The target was the ribosome hibernation promoting factor of a Leptospiraceae bacterium.

Target sequence: MDISYHWHNVEQSDAIEDYTNKKIQKLADHFSSLMSAVVRFKVEKLDQFVELAIDADGHQFIASERDHDLYAAIDLAEEKLEKQIRRHKEKHLSKRHRPRNP

Starting nanobody, numbered sequentially along the chain: QVQLQESGGGLVQAGGSLRLSCAASGRDFKLILMAWFRQTPGKEREFVAAIFPPTGTTLYADSVKGRLTISRGNAKNTVSLQMNVLKPDDTAVYYCAATDKHRSSDLDYWGQGTQVTVSS

Backbone model:
């Protein structure tokens, strides 16, 4: 799995990347095919922003969040993205597993 | 409840340096963001610098970049502002500001300010 990091006026940190890698790996467990991700960090006004974009199984999932604390922003973005992924999977499974053929 | 106290202000000649400090005290608080603002008579309070957790990312007003440096102080809940190559235009009351909220658009806590005067 390829993860790209882009730091815009936010101080780079290996600890933050390691933390974010673990969060993305948990999200990757929902998919069966090759996955890639792009993570963008920026600061604007008095907030730190995180954008997580994941391409997996032919679909793109993207979430953005902000917080004064970058760890908190990452947590919020991952939670938002996980909800999108779960809704997508539930919708797809519901259509497959409930045919009207007996 | 949080009280902020600035220190280190004073009179300095142009080209000189000062170091400001701000310490937070109080009961049952955990500050997330700390920042410096300044105000000259007849003008609105303007942003100077902020430092963000956890990496210590800094943000500066364009007018102070390369001359002023915000950093964490020696004690917890303390920030410093190193002011170098000071100009008469830097004369102002400098305020420390902070919040214990994650996504507040404004800072909740403000110090009383410390005067910095830069003579030509």
């Amino acid at each position: 799995m390829d993860i790209s990091y882009h730091w815009h006026n936010v101080e780079q940190s290996d600890a933050i990347e390691d933390y974010t890698n673990k969060k993305i790996q948990k999200l990757a467990d929902h998919f069966s095919s090759l996955m890639s991700a792009v993570v963008r960090f920026k600061v604007e006004k008095l907030d730190q922003f995180v954008e997580l974009a994941i391409d997996a199984d032919g679909h793109q999932f993207i979430a953005s969040e902000r917080d004064h604390d970058l760890y908190a922003a990452i947590d919020l973005a991952e939670e938002k993205l996980e909800k999108q992924i779960r809704r997508h999977k539930e919708k797809h499974l519901s259509k497959r597993h409930r045919p009207r053929n007996p | 409840q949080v009280q902020l106290q600035e220190s280190g202000g004073g009179l300095v000649q142009a080209g000189g340096s000062l170091r400001l400090s701000c310490a937070a005290s109080g009961r049952d608080f955990k500050l997330i963001l700390m920042a410096w603002f300044r105000q000259t008579p007849g003008k609105e309070r303007e942003f100077v610098a902020a430092i963000f957790p956890p990496t210590g990312t800094t943000l500066y007003a364009d007018s102070v970049k390369g001359r002023l440096t915000i950093s964490r102080g020696n004690a917890k809940n303390t920030v410093s502002l190193q002011m170098n190559v000071l100009k008469p235009d830097d004369t102002a009351v400098y305020y420390c500001a902070a919040t214990d909220k994650h996504r507040s658009s404004d800072l909740d806590y403000w110090g009383q300010g410390t005067q910095v005067t830069v003579s030509s």

All structures and binding outcomes were predictions drawn from modeled target–binder complexes, not measurements.

Design 1 carried Ile32→Leu/Ser104→Gly. In the starting nanobody, the initial working design, Ile32 (CDR1) packed against the target's loop residue His68, and Ser104 (CDR3) hydrogen-bonded to it through the backbone. The pair was predicted to hurt binding greatly. No reliable pose emerged, and the two effects could not be separated.

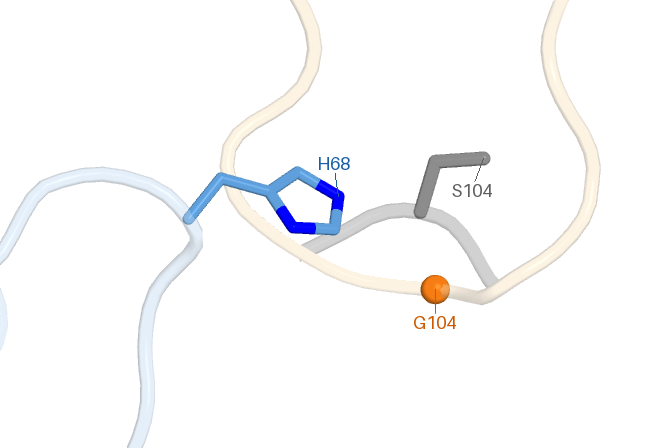
Ser104→Gly near target His68, overlaid on the earlier pose, with the old side chain gray, the new orange and target residues blue. Throughout, dashed lines are the polar contacts of just the one model drawn; some don't hold up in repeat predictions, and the text doesn't count them.

Design 2 introduced Thr55→Asp/His102→Arg. Thr55 (CDR2) lay against target Glu11, while His102 (CDR3) packed on and hydrogen-bonded to target Asp67 and paired backbones with His68. The predicted result was a large setback. The binder could not be placed with confidence; a carboxylate beside Glu11 may have been one liability.

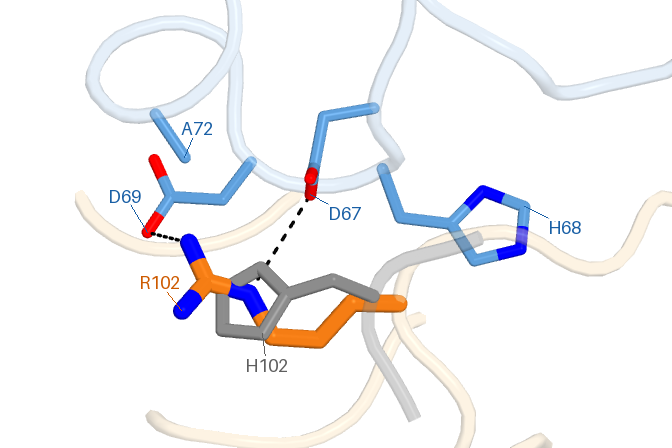
His102→Arg with target Asp67, His68, Asp69 and Ala72.

Design 3 made Arg103→Tyr/Leu107→Phe in CDR3. Arg103 formed a salt bridge with target Glu65 and packed on Arg66, Asp67 and Leu76; Leu107 touched target Leu46. Predicted binding deteriorated sharply. No dependable complex was obtained, and either the lost charge or the added aromatic bulk could have contributed.

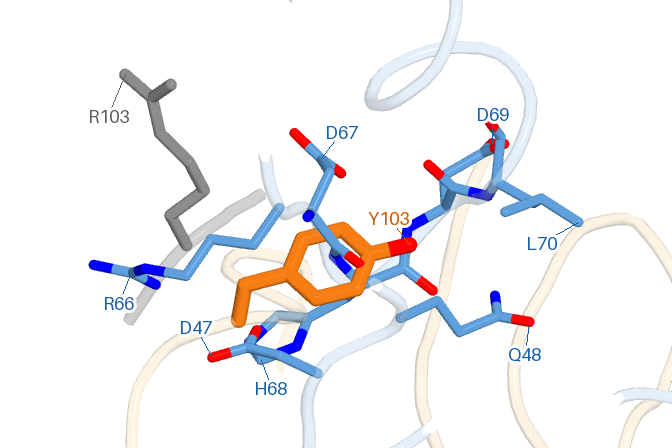
Arg103→Tyr overlaid on the earlier pose, with target Asp47, Gln48 and Arg66 through Leu70.

Design 4 applied His102→Arg alone, replacing the imidazole that met target Asp67. Binding was expected to weaken greatly. The pose was again uncertain, so this substitution sufficed for a loss like that of design 2. Although arginine complements aspartate in charge, the compact histidine may have fitted this loop better.

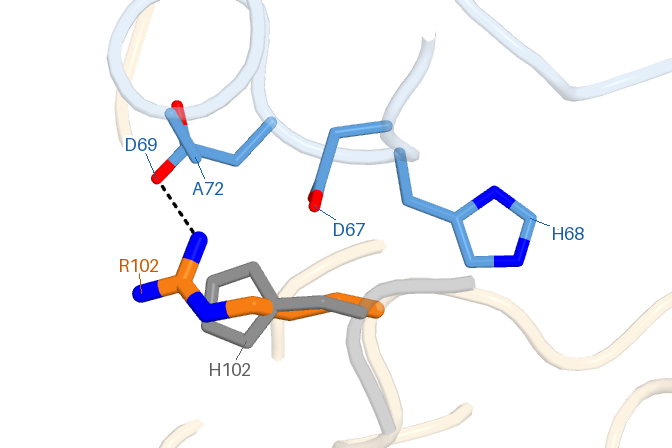
His102→Arg beside target Asp67, His68, Asp69 and Ala72.

Design 5 combined Thr57→Ile/Ser104→Gly. Thr57 (CDR2) packed on target Val10 and hydrogen-bonded to the Glu11 backbone, while Ser104 made its backbone bond to His68. The models indicated that binding would probably improve, and this became the working design. Ile57 gave up the hydrogen bond but packed on both Val10 and the helix residue Ile16, a hydrophobic patch plausibly better suited to an aliphatic side chain. Gly104 kept the bond to His68, which required no side chain. Nearby, binder Phe52 gained target His68 and Thr55 gained Tyr71, while Pro53 lost its backbone bond to Gln48. Neither substitution could be credited separately.

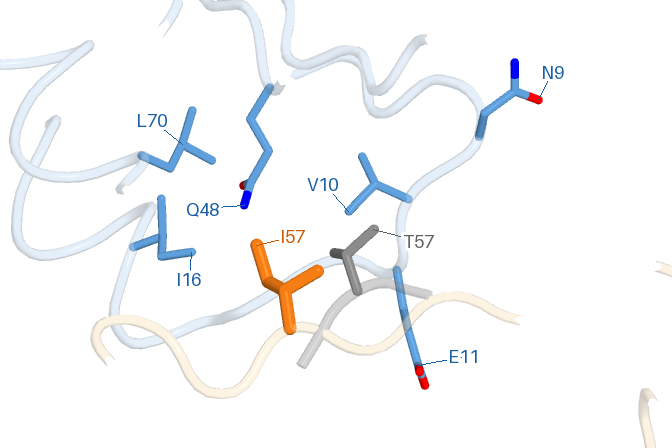
Thr57→Ile with target Asn9, Val10, Glu11, Ile16, Gln48 and Leu70.

Design 6 added Ile32→Leu/Ser105→Asp. Ile32 now touched target His68 and Asp69, whereas Ser105 (CDR3) had no persistent partner. The combination was predicted to hurt binding severely. Without a trustworthy pose the cause remained open, although Leu32 was shared with design 1.

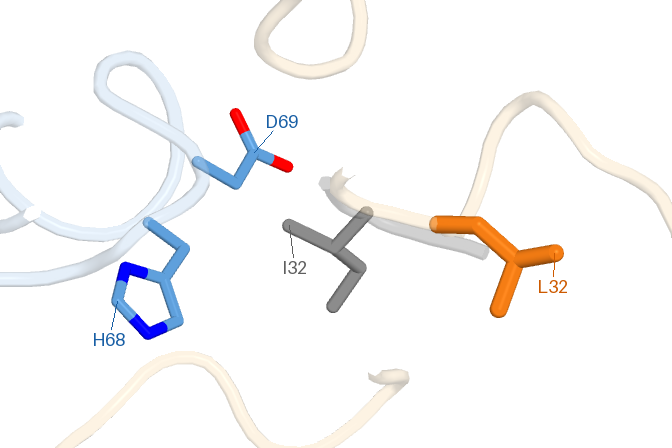
Ile32→Leu overlaid on the earlier pose, with target His68 and Asp69.

Design 7 shortened a CDR1 side chain with Leu33→Val. Leu33 packed against target Leu46 and His68. The computed outcome was a setback. Val33 retained both partners and binder Leu107 gained packing on Leu46, but framework Phe47 lost Leu46, Phe52 lost His68 and Ile57 lost Ile16. Leucine's extra reach may have supported the surrounding packing.

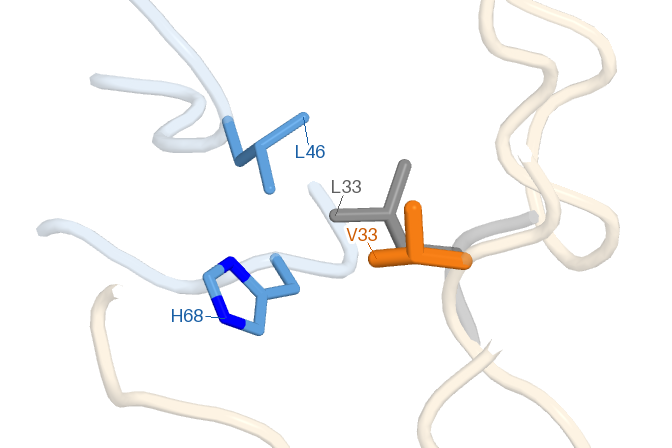
Leu33→Val with target Leu46 and His68.

Design 8 paired Ile32→Leu/His102→Arg, altering residues that touched target His68 and Asp69, and Asp67 and His68, respectively. Relative to the working design, predicted binding deteriorated. Arg102 formed a salt bridge with Asp67 and kept the backbone bond to His68, but Leu32 made no stable contact and Ile57 lost Ile16. Leucine's different branching may have drawn it away from the loop, and the new ion pair did not offset the losses.

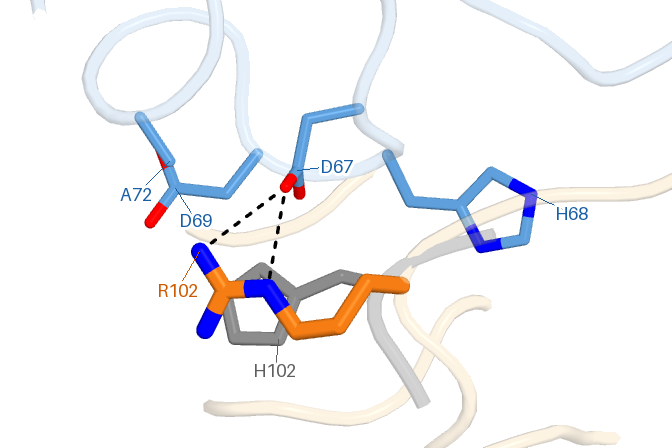
His102→Arg shown with target Asp67, His68, Asp69 and Ala72.

Design 9 carried Phe52→Arg in CDR2, where the phenyl ring packed on target Leu46, Gln48 and His68. Binding was expected to weaken. Arg52 hydrogen-bonded to Gln48 and the Leu46 backbone but no longer packed on Leu46, and binder Thr55 and Ile57 both lost Ile16. The polar bonds apparently did not compensate for replacing a rigid ring with a flexible, charged chain.

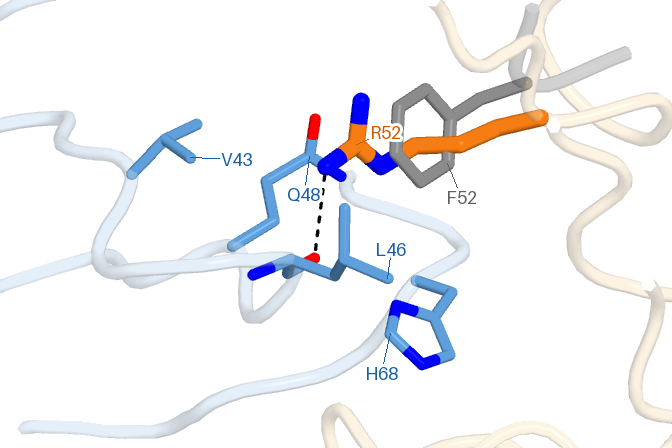
Phe52→Arg with target Val43, Leu46, Gln48 and His68.

Design 10 made Thr99→Ala at a CDR3 residue that only grazed target His68. The models suggested that binding would be badly compromised. No convincing pose was found. So marginal a contact did not explain the loss; Thr99 may instead have helped to shape CDR3.

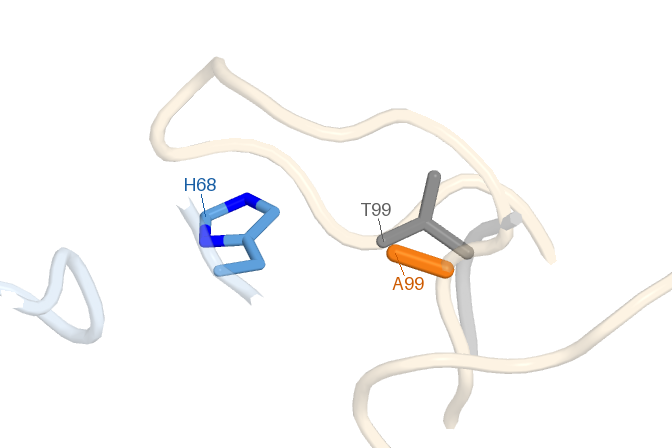
Thr99→Ala with target His68.

Design 11 introduced Phe52→Trp/His102→Gln, replacing the ring against target Leu46, Gln48 and His68 and the imidazole against Asp67. Together they were predicted to hurt binding. Trp52 added packing on Val43 and a hydrogen bond to His68, while Gln102 kept the hydrogen bonds but not the packing on Asp67. Binder Ile32 lost Asp69, Leu33 lost Leu46 and Arg103 lost its salt bridge. Crowding by the indole or loss of the histidine ring could have been responsible.

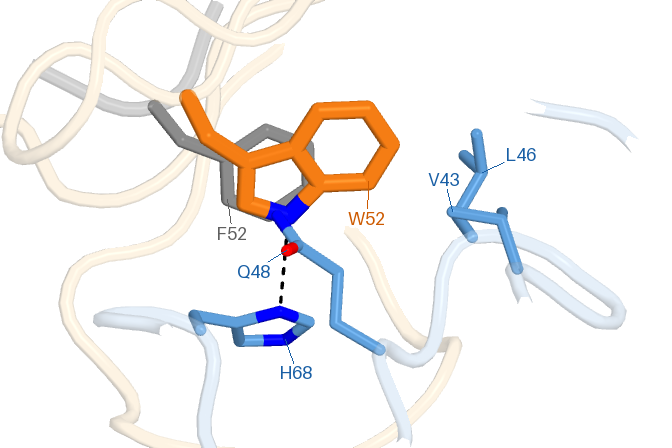
Phe52→Trp with target Val43, Leu46, Gln48 and His68.

Design 12 carried Leu107→Tyr, at a position that lightly brushed target Leu46 in the working design. This was a large predicted setback. Tyr107 came no more firmly into contact, while binder Leu33 lost His68, Phe47 lost Leu46 and Ile57 lost Ile16. The bulky ring may have disturbed its neighbors, consistent with design 3, which included phenylalanine here.

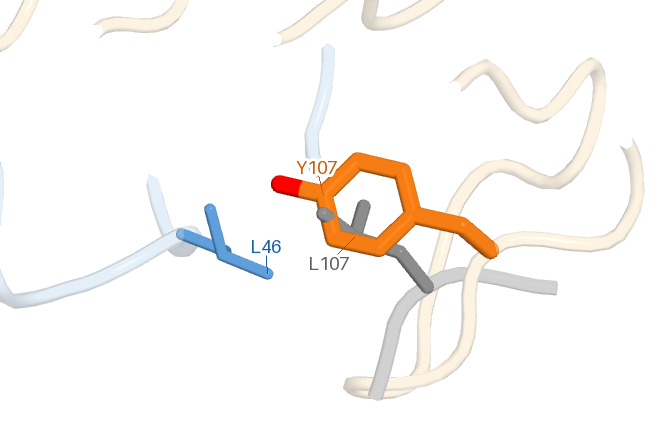
Leu107→Tyr with target Leu46.

Design 13 combined Ile32→Leu/Thr99→Leu. Ile32 packed on target His68 and Asp69, and Thr99 lay at the edge of His68. Computed binding deteriorated steeply. The model settled on no reliable pose. Both substitutions removed β-branching, which may have mattered for loop shape, but their effects were not separable.

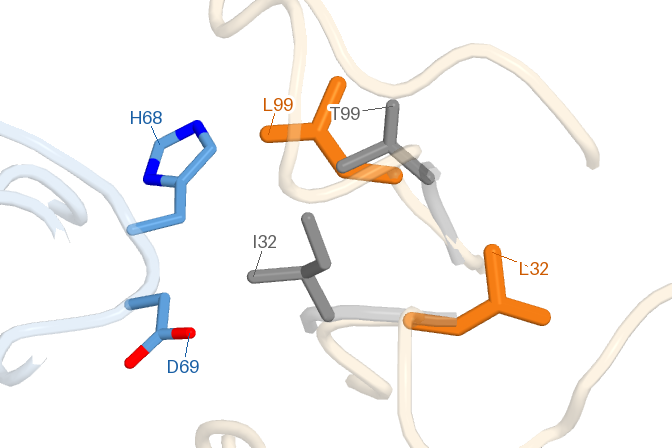
Ile32→Leu/Thr99→Leu overlaid on the earlier pose, with target His68 and Asp69.

Design 14 made Phe52→Tyr, adding a hydroxyl to the ring that packed on target Leu46, Gln48 and His68. Binding was expected to improve, and this became the working design. Tyr52 stayed against Gln48 and His68 and exchanged packing on Leu46 for a hydrogen bond to its backbone. Binder Leu107 packed on Leu46, although Arg103 lost its salt bridge to Glu65. Because Arg52 had also bonded to that backbone, the benefit probably lay in making the bond while keeping a phenyl-sized ring.

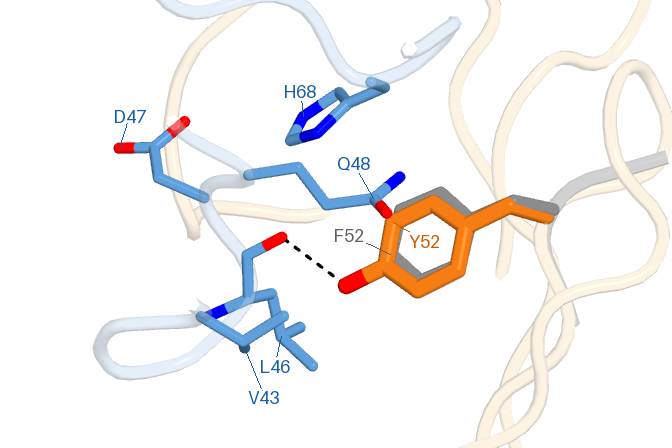
Phe52→Tyr with target Val43, Leu46, Asp47, Gln48 and His68.

Design 15 applied Thr55→Asp/His102→Arg to this background. Thr55 now packed on the target's helical residues Ile16, Leu70 and Tyr71, and His102 still engaged Asp67 and His68. The models indicated that binding would be severely compromised. Arg102 formed a salt bridge with Asp67, and Asp55 hydrogen-bonded to and packed on Tyr71 but lost Ile16 and Leu70. A carboxylate probably suited this hydrophobic patch poorly, although Arg102 had been unfavorable by itself.

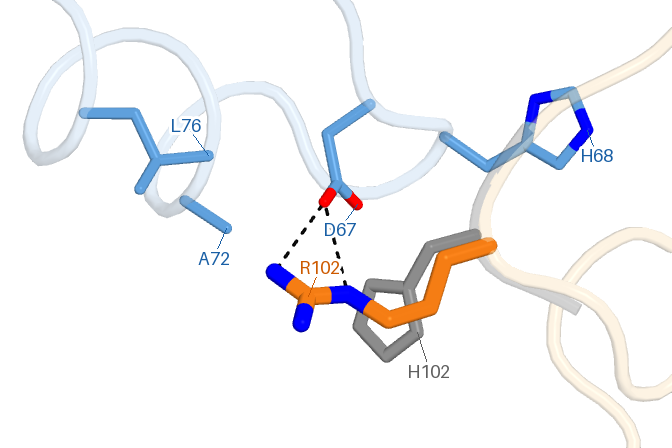
His102→Arg with target Asp67, His68, Ala72 and Leu76.

Design 16 carried Tyr52→Met/Pro54→Glu in CDR2. Tyr52 bonded to the target's Leu46 backbone and packed on Gln48 and His68, while Pro54 rested on Asp69. The pair was predicted to hurt binding greatly. Met52 packed on His68 and Asp69 but lost Leu46 and Gln48, and Glu54 found no lasting partner. Binder Thr55 lost Leu70 and Ile57 lost Ile16. Removal of the ring, loss of proline's rigidity and a negative charge near Asp69 were all plausible causes.

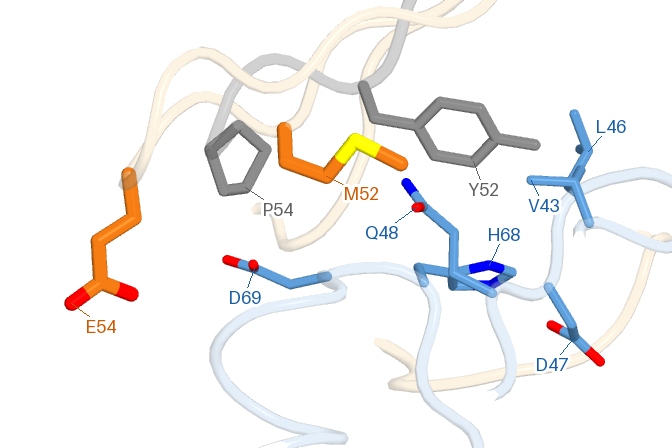
Tyr52→Met/Pro54→Glu with target Val43, Leu46, Asp47, Gln48, His68 and Asp69.

Design 14 was the best overall, carrying Phe52→Tyr/Thr57→Ile/Ser104→Gly. Its interface was modeled with confidence, and its predicted binding was far better than that of the starting nanobody.

Final sequence: QVQLQESGGGLVQAGGSLRLSCAASGRDFKLILMAWFRQTPGKEREFVAAIYPPTGITLYADSVKGRLTISRGNAKNTVSLQMNVLKPDDTAVYYCAATDKHRGSDLDYWGQGTQVTVSS

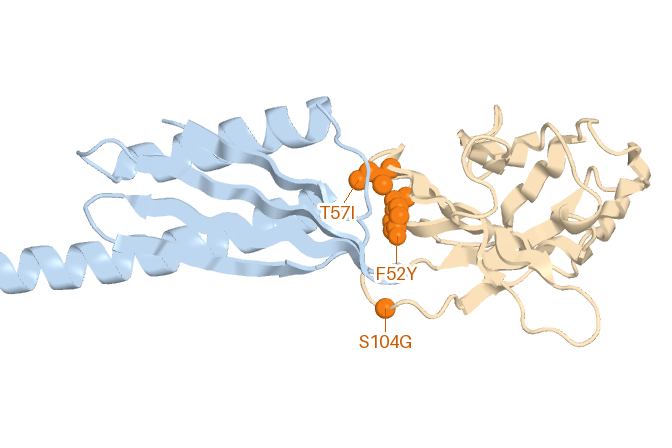
The final complex, with the target pale blue, the binder pale orange and the side chains differing from the start as orange spheres.

Overall, the predictions favored a binder that enclosed the target's Leu46 and His68 and covered the hydrophobic patch of Val10, Ile16, Leu70 and Tyr71. Around Leu46 and His68, they favored aliphatic Ile32, Leu33 and Leu107, with framework Phe47 alongside and tyrosine at position 52 providing both a ring and a hydrogen bond. On the patch, they favored uncharged Thr55 and aliphatic Ile57, beside Pro54. In CDR3, the preferred design held His102 against target Asp67, used the backbones of His102 and Gly104 to bond to His68 and set Ser105 against Lys45 and Leu46. It also retained Thr99, despite minimal contact, and Arg103, which bonded to the target's Arg66 backbone despite their like charges.

The predictions disfavored arginine at binder positions 52 and 102, valine at 33, alanine at 99 and tyrosine at 107. Leucine at 32 and acidic residues at 54, 55 and 105 appeared only in unfavorable combinations, so the evidence against them was less direct. New salt bridges and hydrogen bonds did not improve predicted binding when they came with a loss of packing on the hydrophobic patch.